Our target is a bacterial YlxR family protein.

Its sequence: MAKARRTPVRTCVACRQEAGKGELIRLVRTRDGAVTLDRTGRASGRGAYVHADGACLEVARKKRSIERALRAGMPPELWSEIGA

The starting antibody Fv, numbered sequentially along each chain: VH: QVQLVQSGAEVKKPGASVKVSCKASGYTFTNYVYHWVRQAPGQGLEWMGTIIPLGDITNYAQKFQGRVSMTRDTSTSTVYMELSSLRYEDTAVYYCARGPFGYSGPFGGGGRNSLDYWGQGTLVTVSS VL: QSVLTQPASVSGSPGQSITISCTGTSSDFRFYNYLSWYQQHPGKAPKLMIYEVSKRPSGVSSRFSGSKSGNTASLTISGLQAEDEADYYCFSYLKNLNYVFGGGTKLTVL

Backbone model:
Amino acid sequence: MAKARRTPVRTCVACRQEAGKGELIRLVRTRDGAVTLDRTGRASGRGAYVHADGACLEVARKKRSIERALRAGMPPELWSEIGA
Amino acid sequence: QVQLVQSGAEVKKPGASVKVSCKASGYTFTNYVYHWVRQAPGQGLEWMGTIIPLGDITNYAQKFQGRVSMTRDTSTSTVYMELSSLRYEDTAVYYCARGPFGYSGPFGGGGRNSLDYWGQGTLVTVSS
Amino acid sequence: QSVLTQPASVSGSPGQSITISCTGTSSDFRFYNYLSWYQQHPGKAPKLMIYEVSKRPSGVSSRFSGSKSGNTASLTISGLQAEDEADYYCFSYLKNLNYVFGGGTKLTVL
């Protein structure tokens, strides 16, 4: 009989809880130092993960959690893009 | 068992303030966010604001800015909503409700941006 | 004033299926994946029926289902029963820790 497969987990930078990767938004620092949304989950480099919900996004915004994890600034327009 | 128990009904005069409490039990208080929602007689549900106990972060609906304050006491697992400068139209049932903070689980609750458990409601009557 | 528009009332007979709509403006369509539905009987607190558009909490009947198309979310109740007579609200996150309820829909079971 087939063994159940585990979904990869990551930690949300805002609430600090583990979740499946499919539940989290991945942000990645590009080579030029910009932070972008990694829609594929396969972009090269270190990522920061956050739940796409109001509480986690507001905590991340106020605590600068993504900026600290990636050592780069968040473009203001990116906040609007990931609010979904 | 998950419970949100609110303070009892209140009668207030115009211009006064009211503070409603909501005590959480049966789960880890700081793993959730708390919303305050009111309902005037015969009317729909109206979101008033949200407090995130972890980090003490609040945001209020624009309609209530300057009149509402939401606080928490983590040692008693309690959130509070205070509404000042009361008017007759503030007569309503006031609810607290929780939402999951980060985790989206199917058992016993809801997911992101949902209100999976509600307090019993607190009637606040503003009359002279 | 709600940015989520629901019909004021809908009705149906026992055994029928009915659908309640919740339509957002173009400015809030990004958040429809977080939309939830609540049932409220008179004198009682609301109860979560559907979260994240189409997911059903444990203990909610499979007669309740949710979907969306464009900027309209729908709650469908199949096999309508007398106890389904209640008010129904949609609820959504907007942005910057701001949330909104729809205006509510009264369901009457004839």

Every structure and binding effect we discuss is computed, and nothing has been measured.

## Design 1

We swap heavy-chain Phe101 to Val and heavy-chain Asn113 to His, and predicted affinity is lower. These CDR-H3 swaps shrink an aromatic side chain and exchange an amide for a ring. Neither the starting antibody nor this variant can be placed reliably on the target, so contacts can't tell us why. The start remains our incumbent, the best so far.

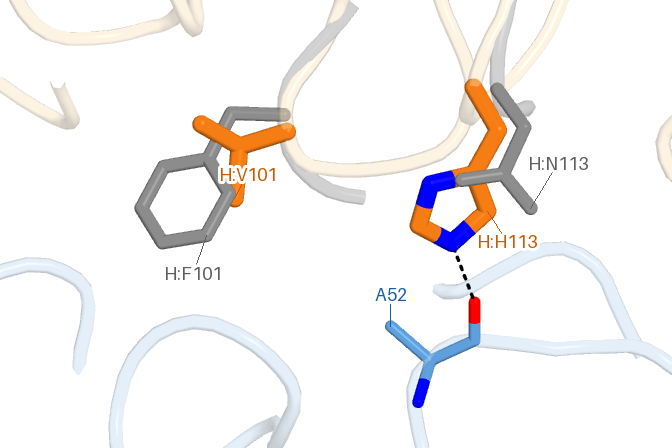
Heavy-chain Phe101 to Val and Asn113 to His near target Ala52, with the old binder laid onto the new pose, old side chains gray, new ones orange and target residues blue. Each close-up shows one of several predicted models, with close polar atoms joined by dashes; the text follows the consensus of the predictions, so the two can differ.

## Design 2

Next come heavy-chain Arg112 to Tyr in CDR-H3 and light-chain Tyr34 to Leu in CDR-L1. The pair is expected to hurt. One removes a positive charge and the other an aromatic ring, but the placement is still too uncertain to explain the result. We keep neither.

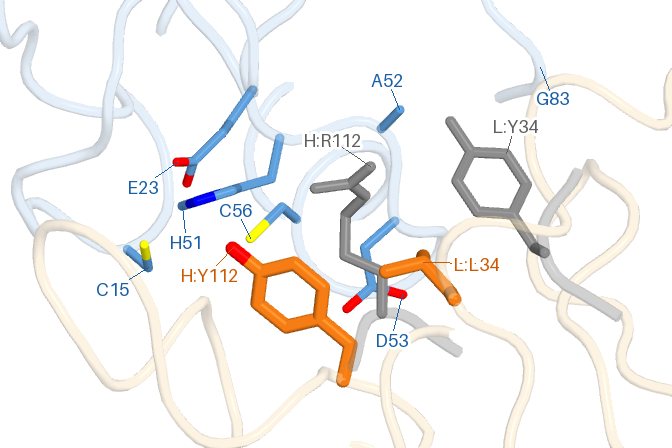
Heavy-chain Arg112 to Tyr and light-chain Tyr34 to Leu, with target Glu23, His51, Ala52 and Asp53.

## Design 3

With heavy-chain Tyr103 to Gly and heavy-chain Arg112 to Gln, the antibody is predicted to bind more tightly. Now we have a pose to read. The Gly103 backbone hydrogen-bonds to target Gln17, while Gln112 brushes target Asp53 and Gly54. Glycine's small size and flexibility may let CDR-H3 bring its backbone close, though the two swaps share the credit. This becomes the incumbent.

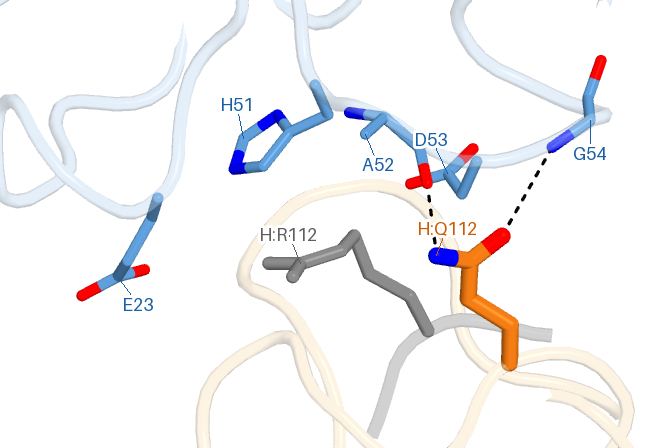
Heavy-chain Arg112 to Gln, with target His51, Asp53 and Gly54.

## Design 4

Now take heavy-chain Ile52 to Thr and light-chain Lys95 to Tyr. Predicted affinity is much lower. In the incumbent, Ile52 of CDR-H2 rests against Ala55 and Val59 on a target helix, while Lys95 of CDR-L3 has no consistent partner. The variant has no dependable pose. A smaller, more polar threonine plausibly suits that hydrophobic patch poorly, but the tyrosine could also contribute. We drop both.

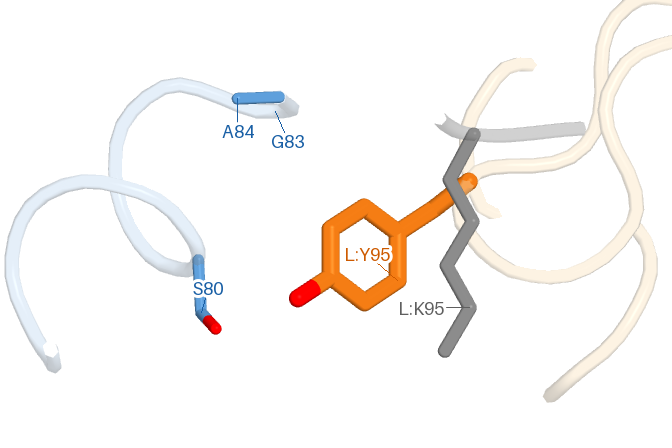
Light-chain Lys95 to Tyr, laid onto the earlier pose, with target Ser80, Gly83 and Ala84.

## Design 5

Swapping heavy-chain Asn31 to Ser and heavy-chain Thr58 to Leu is expected to hurt. Asn31 in CDR-H1 grazes target Gln17, and Thr58 in CDR-H2 grazes target Lys62. Neither replacement keeps a lasting contact. Those polar touches may be useful, but they are thin evidence for a cause. The incumbent stays.

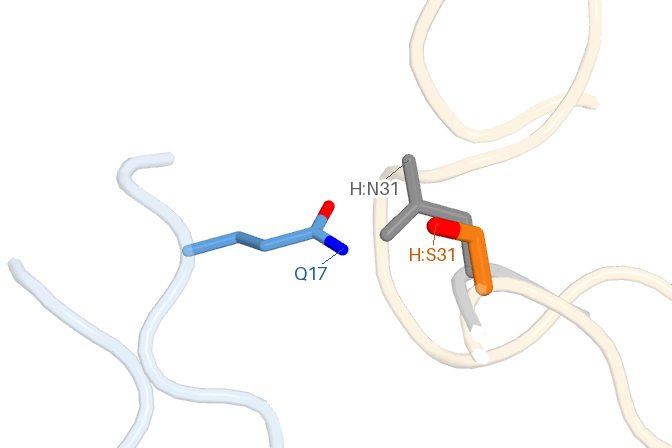
Heavy-chain Asn31 to Ser, with target Gln17.

## Design 6

Here we have heavy-chain Gly103 to Lys and heavy-chain Gln112 back to Arg, a design predicted to bind more weakly. Position 103 loses its backbone hydrogen bond and only skims target Gln17. Yet Arg112 lies against target His51, hydrogen-bonds to it and forms a salt bridge with target Asp53. The pose shifts, and CDR-L3 gains contacts too.

So an attractive salt bridge doesn't guarantee a better prediction. Losing the glycine may outweigh these gains, though we can't separate the swaps. Both are discarded.

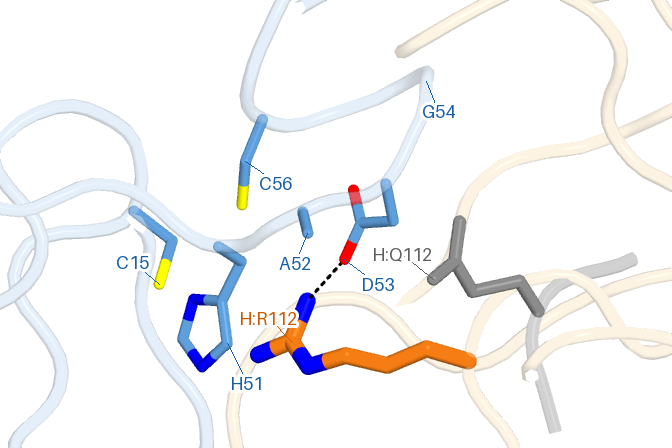
Heavy-chain Gln112 to Arg, with target His51, Asp53 and Gly54.

## Design 7

We try heavy-chain Gly55 to Phe with light-chain Tyr93 to Arg, and predicted affinity falls sharply. Beforehand, Gly55 in CDR-H2 just reaches target Lys63, and Tyr93 in CDR-L3 covers target Gly54. Afterward, the antibody can't be placed with confidence. A flat ring can lie close over a glycine, and a flexible, charged arginine may be a poor substitute. The phenylalanine's share is unknown, and we keep neither.

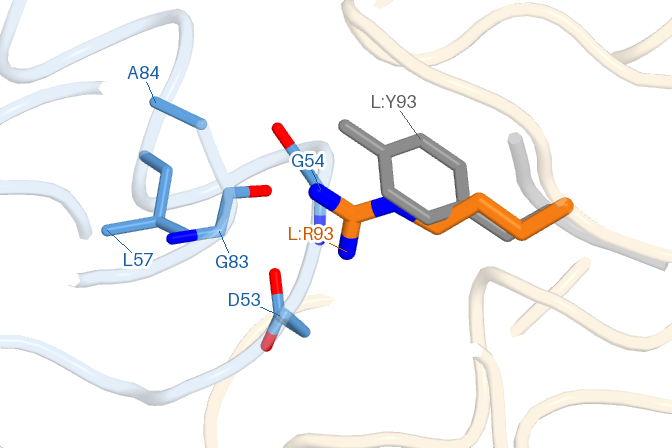
Light-chain Tyr93 to Arg, laid onto the earlier pose, with target Asp53, Gly54, Leu57 and Gly83.

## Design 8

Heavy-chain Ile52 to Thr returns, this time with heavy-chain Gly55 to Arg. The pair is expected to hurt badly. Once more the pose becomes unreliable, leaving no trustworthy counterpart to the contact between Ile52 and target Ala55 and Val59. Seeing this twice strengthens the case for isoleucine, although an arginine near target Lys63 might also be repelled. Design 3 remains the incumbent.

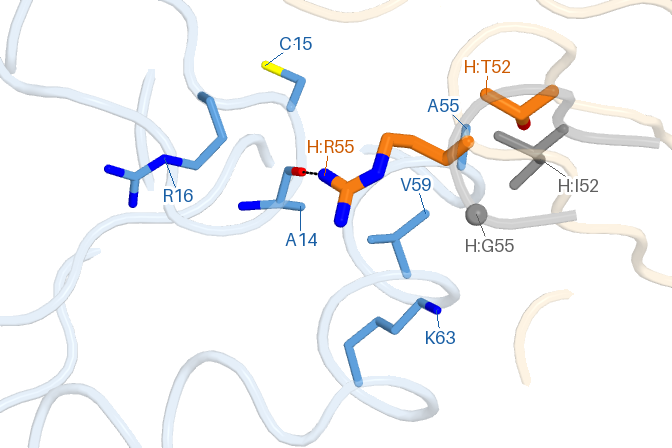
Heavy-chain Gly55 to Arg and Ile52 to Thr, with target Ala55, Val59 and Lys63.

## Design 9

The swaps are heavy-chain Gly99 to Gln and light-chain Arg30 to Gly, and predicted affinity is higher. Gly99 in CDR-H3 has no regular partner, whereas the glutamine amide reaches target Asp53 and hydrogen-bonds to it. In CDR-L1, a faint contact with target Gly83 gives way to one with target Ala52.

The pose also moves. Heavy-chain Gln112 now leans on and hydrogen-bonds to target His51, and light-chain Phe29 meets target Ile25, while light-chain Leu97 leaves target Ala55. The new polar pairings may explain the gain, and both swaps enter the incumbent.

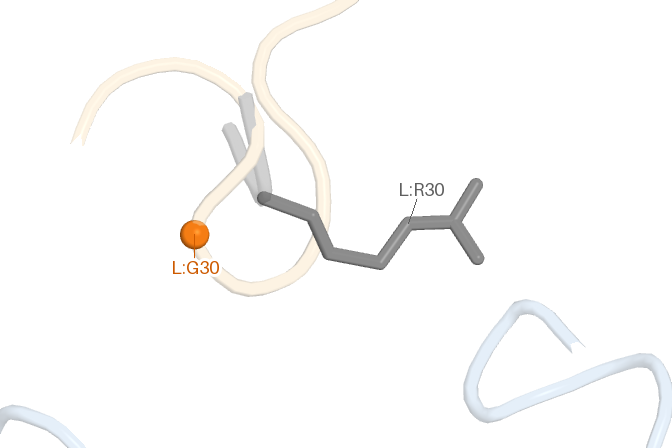
Light-chain Arg30 to Gly, with the old binder laid onto the new pose and no target residue near enough to draw.

## Design 10

With heavy-chain Ile57 to Val and light-chain Tyr34 to Ala, predicted affinity is essentially unchanged. Valine keeps isoleucine's contacts with target Glu58, Val59 and Lys62. Alanine gives up tyrosine's hydrogen bond to the target Glu23 backbone and its fit against target His51 and Ala52.

As the pose shifts, heavy-chain Gln99 and Gln112 lose their hydrogen bonds to target Asp53 and His51. But the heavy-chain backbone at Gly55, Thr58 and Ser104 finds new ones to target Lys63, Lys62 and Gln17, respectively. Gains and losses seem to cancel, and the incumbent stays.

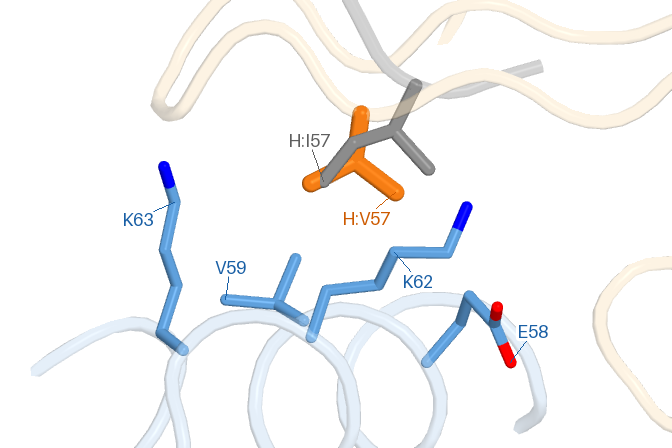
Heavy-chain Ile57 to Val, with target Glu58, Val59 and Lys62.

## Design 11

After light-chain Phe29 to Ser and light-chain Tyr93 to Lys, the antibody is predicted to bind far more weakly. In the incumbent, Phe29 nestles against target Ile25, Leu37 and Ile82. Tyr93 spans target Asp53, Gly54 and Leu57 and hydrogen-bonds to the target Gly83 backbone. Neither replacement holds a contact.

The pose shifts, and heavy-chain Gln99 and Gln112 again lose their bonds. New CDR-H3 hydrogen bonds to target Asp53 and Gln17 apparently can't make up for the missing aromatic surface. We drop both swaps.

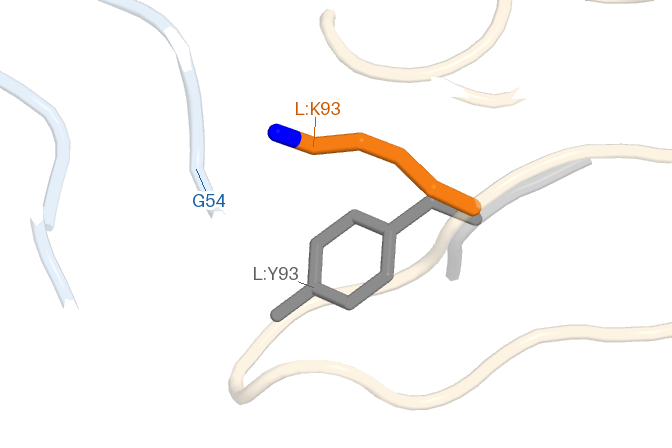
Light-chain Tyr93 to Lys near target Gly54, with the old binder laid onto the new pose.

## Design 12

In CDR-H2, we swap heavy-chain Gly55 to Tyr and heavy-chain Ile57 to Leu. This is expected to help. Gly55 has no persistent contact in the incumbent, but tyrosine lies against target Val59 and Lys63, where a ring can cover valine and the hydrocarbon stem of lysine. Leu57 preserves the contacts with target Glu58, Val59 and Lys62, while light-chain Phe29 slips off target Leu37.

The added ring is the likelier source of the gain. That suggests the similar phenylalanine in Design 7 was not the main problem, although the background differs. This is our new incumbent.

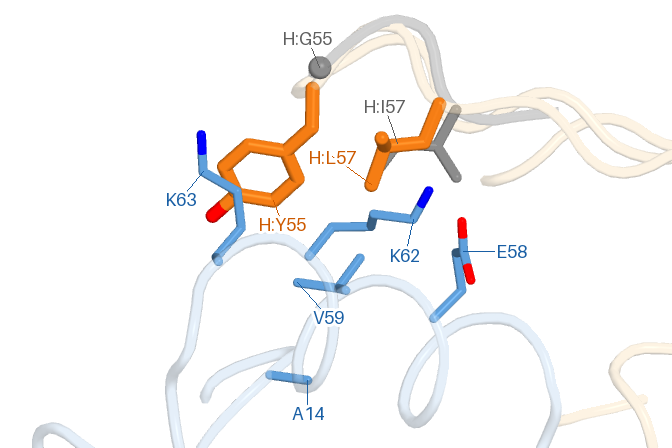
Heavy-chain Ile57 to Leu and Gly55 to Tyr, with target Glu58, Val59, Lys62 and Lys63.

## Design 13

Consider light-chain Tyr34 to Lys with light-chain Tyr93 to Thr. Predicted affinity is far lower. Lys34 loses the bond to the target Glu23 backbone and only grazes target Ala52. Thr93 keeps none of tyrosine's contacts with target Asp53, Gly54, Leu57 and Gly83. Light-chain Asn96 also loses its backbone bond to target Gly83, and heavy-chain Leu57 leaves target Glu58, though light-chain Leu97 reaches target Leu57.

Since Design 10 tolerates losing Tyr34, we suspect Tyr93 matters more. The incumbent keeps both tyrosines.

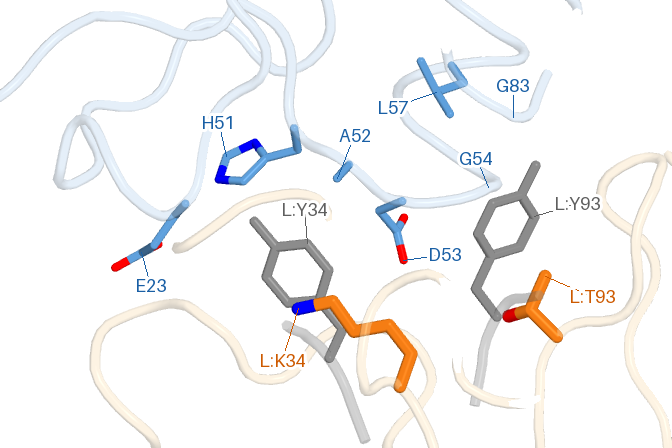
Light-chain Tyr93 to Thr and Tyr34 to Lys, with target Glu23, Ala52, Asp53, Gly54, Leu57 and Gly83.

## Design 14

Heavy-chain Asn59 to Leu and light-chain Asn96 to Asp give a higher predicted affinity. In CDR-H2, Asn59 only brushes target Glu58, whereas leucine settles against both that residue and target Gly54. Asp96 in CDR-L3 retains the backbone-to-backbone hydrogen bond with target Gly83.

Heavy-chain Leu57 loses touch with target Glu58, and heavy-chain Phe101 loses a backbone bond to target Gln17. Better nonpolar coverage of the helix may outweigh those losses, though the aspartate's charge could also contribute. We carry both swaps forward.

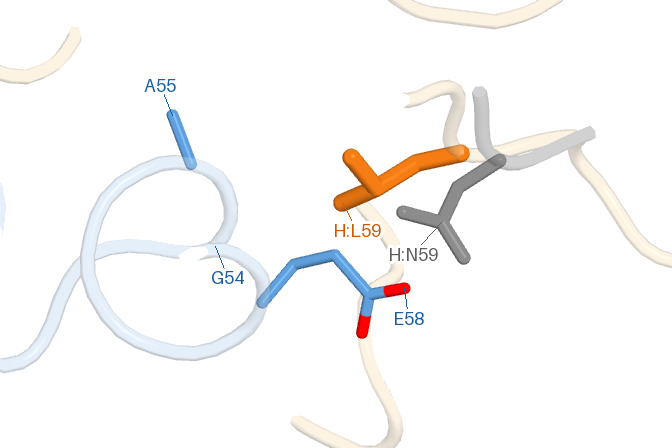
Heavy-chain Asn59 to Leu, with target Gly54, Ala55 and Glu58.

## Design 15

Swapping heavy-chain Ser104 to Val and light-chain Leu97 to Phe leaves predicted affinity about level. Position 104 stays clear of the target either way. Phe97 keeps leucine's contacts with target Gly54, Glu58 and Ala84 and adds target Leu57 and Arg61, while heavy-chain Leu57 regains target Glu58. The contacts don't explain why this broader coverage brings no benefit. The incumbent stands.

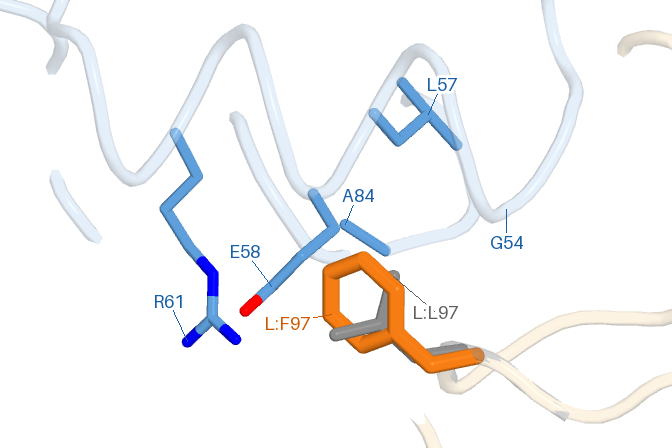
Light-chain Leu97 to Phe, with target Gly54, Leu57, Glu58, Arg61 and Ala84.

## Design 16

We pair light-chain Tyr34 to Leu with light-chain Tyr99 to Gly, and the design is predicted to bind much more weakly. In the incumbent, Tyr99 of CDR-L3 lies over target Asp53 and Gly54, hydrogen-bonding to Asp53 and to the target backbone at Gly54 and Ala55. Tyr34 engages target Glu23, His51 and Ala52. Without them, no credible pose remains.

Glycine offers neither ring nor hydroxyl, so losing Tyr99 may be the larger cost, although Leu34 also appears in the unfavorable Design 2. We keep neither swap.

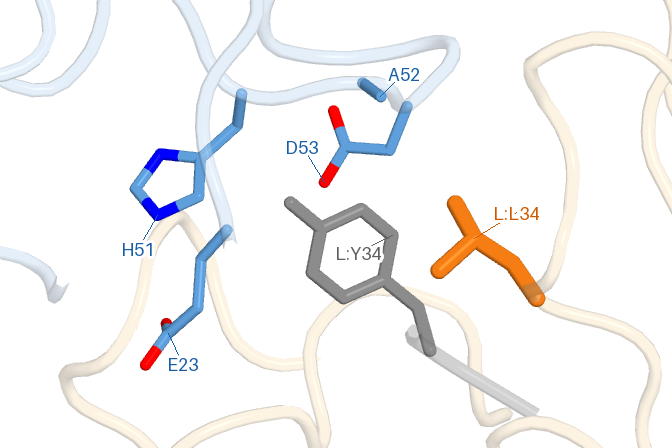
Light-chain Tyr34 to Leu, with target Glu23, His51, Ala52 and Asp53.

## What the predictions favor

The best overall is Design 14, which has a confidently modelled interface and is predicted to bind far more tightly than the start. It carries heavy-chain Tyr55, Leu57, Leu59, Gln99, Gly103 and Gln112, plus light-chain Gly30 and Asp96.

Its sequence: VH: QVQLVQSGAEVKKPGASVKVSCKASGYTFTNYVYHWVRQAPGQGLEWMGTIIPLYDLTLYAQKFQGRVSMTRDTSTSTVYMELSSLRYEDTAVYYCARQPFGGSGPFGGGGQNSLDYWGQGTLVTVSS VL: QSVLTQPASVSGSPGQSITISCTGTSSDFGFYNYLSWYQQHPGKAPKLMIYEVSKRPSGVSSRFSGSKSGNTASLTISGLQAEDEADYYCFSYLKDLNYVFGGGTKLTVL

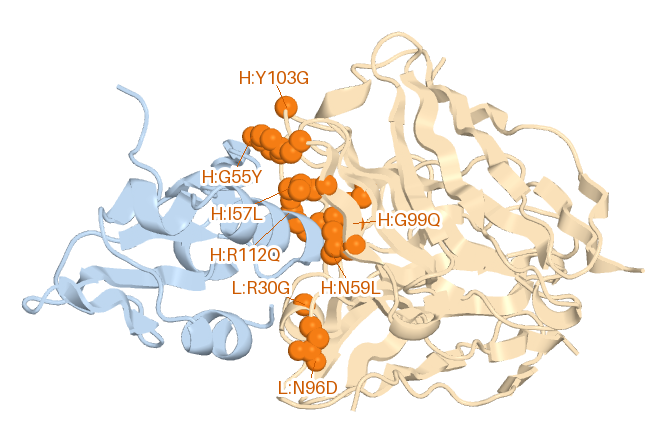
The whole final complex, with the target pale blue, the binder pale orange and side chains that differ from the start as orange spheres.

So what does this target want? Because the swaps come in pairs, our answers about single positions are inferences.

Along the target helix from Gly54 to Lys63, the predictions favor nonpolar and aromatic cover. Heavy-chain Val33, Ile52 and Phe101 gather around target Ala55, and heavy-chain Tyr55, Leu57 and Leu59 extend the patch, joined by light-chain Leu97. Heavy-chain 57 and light-chain 97 appear to accept other hydrophobic residues.

At target His51 and Asp53, the predictions favor neutral hydrogen-bonding partners, namely heavy-chain Gln112 and Gln99. Target Gln17 is met by that same Gln112 and by the backbones of heavy-chain Gly103 and Gly110.

Around target Asp53 and Gly54, they favor light-chain Tyr93 and Tyr99, which each supply both a flat surface and hydrogen bonding. Tyr93 and the light-chain Asp96 backbone also hold target Gly83. Light-chain Tyr34 engages target Glu23 but seems more negotiable, and light-chain Glu52 sits near that same acid, a possible repulsion that remains untested.

The predictions argue against threonine at heavy-chain 52, large side chains at heavy-chain 103, and stripping the rings from light-chain 93 and 99. They also caution us against keeping a swap just because it adds a salt bridge or touches more of the target.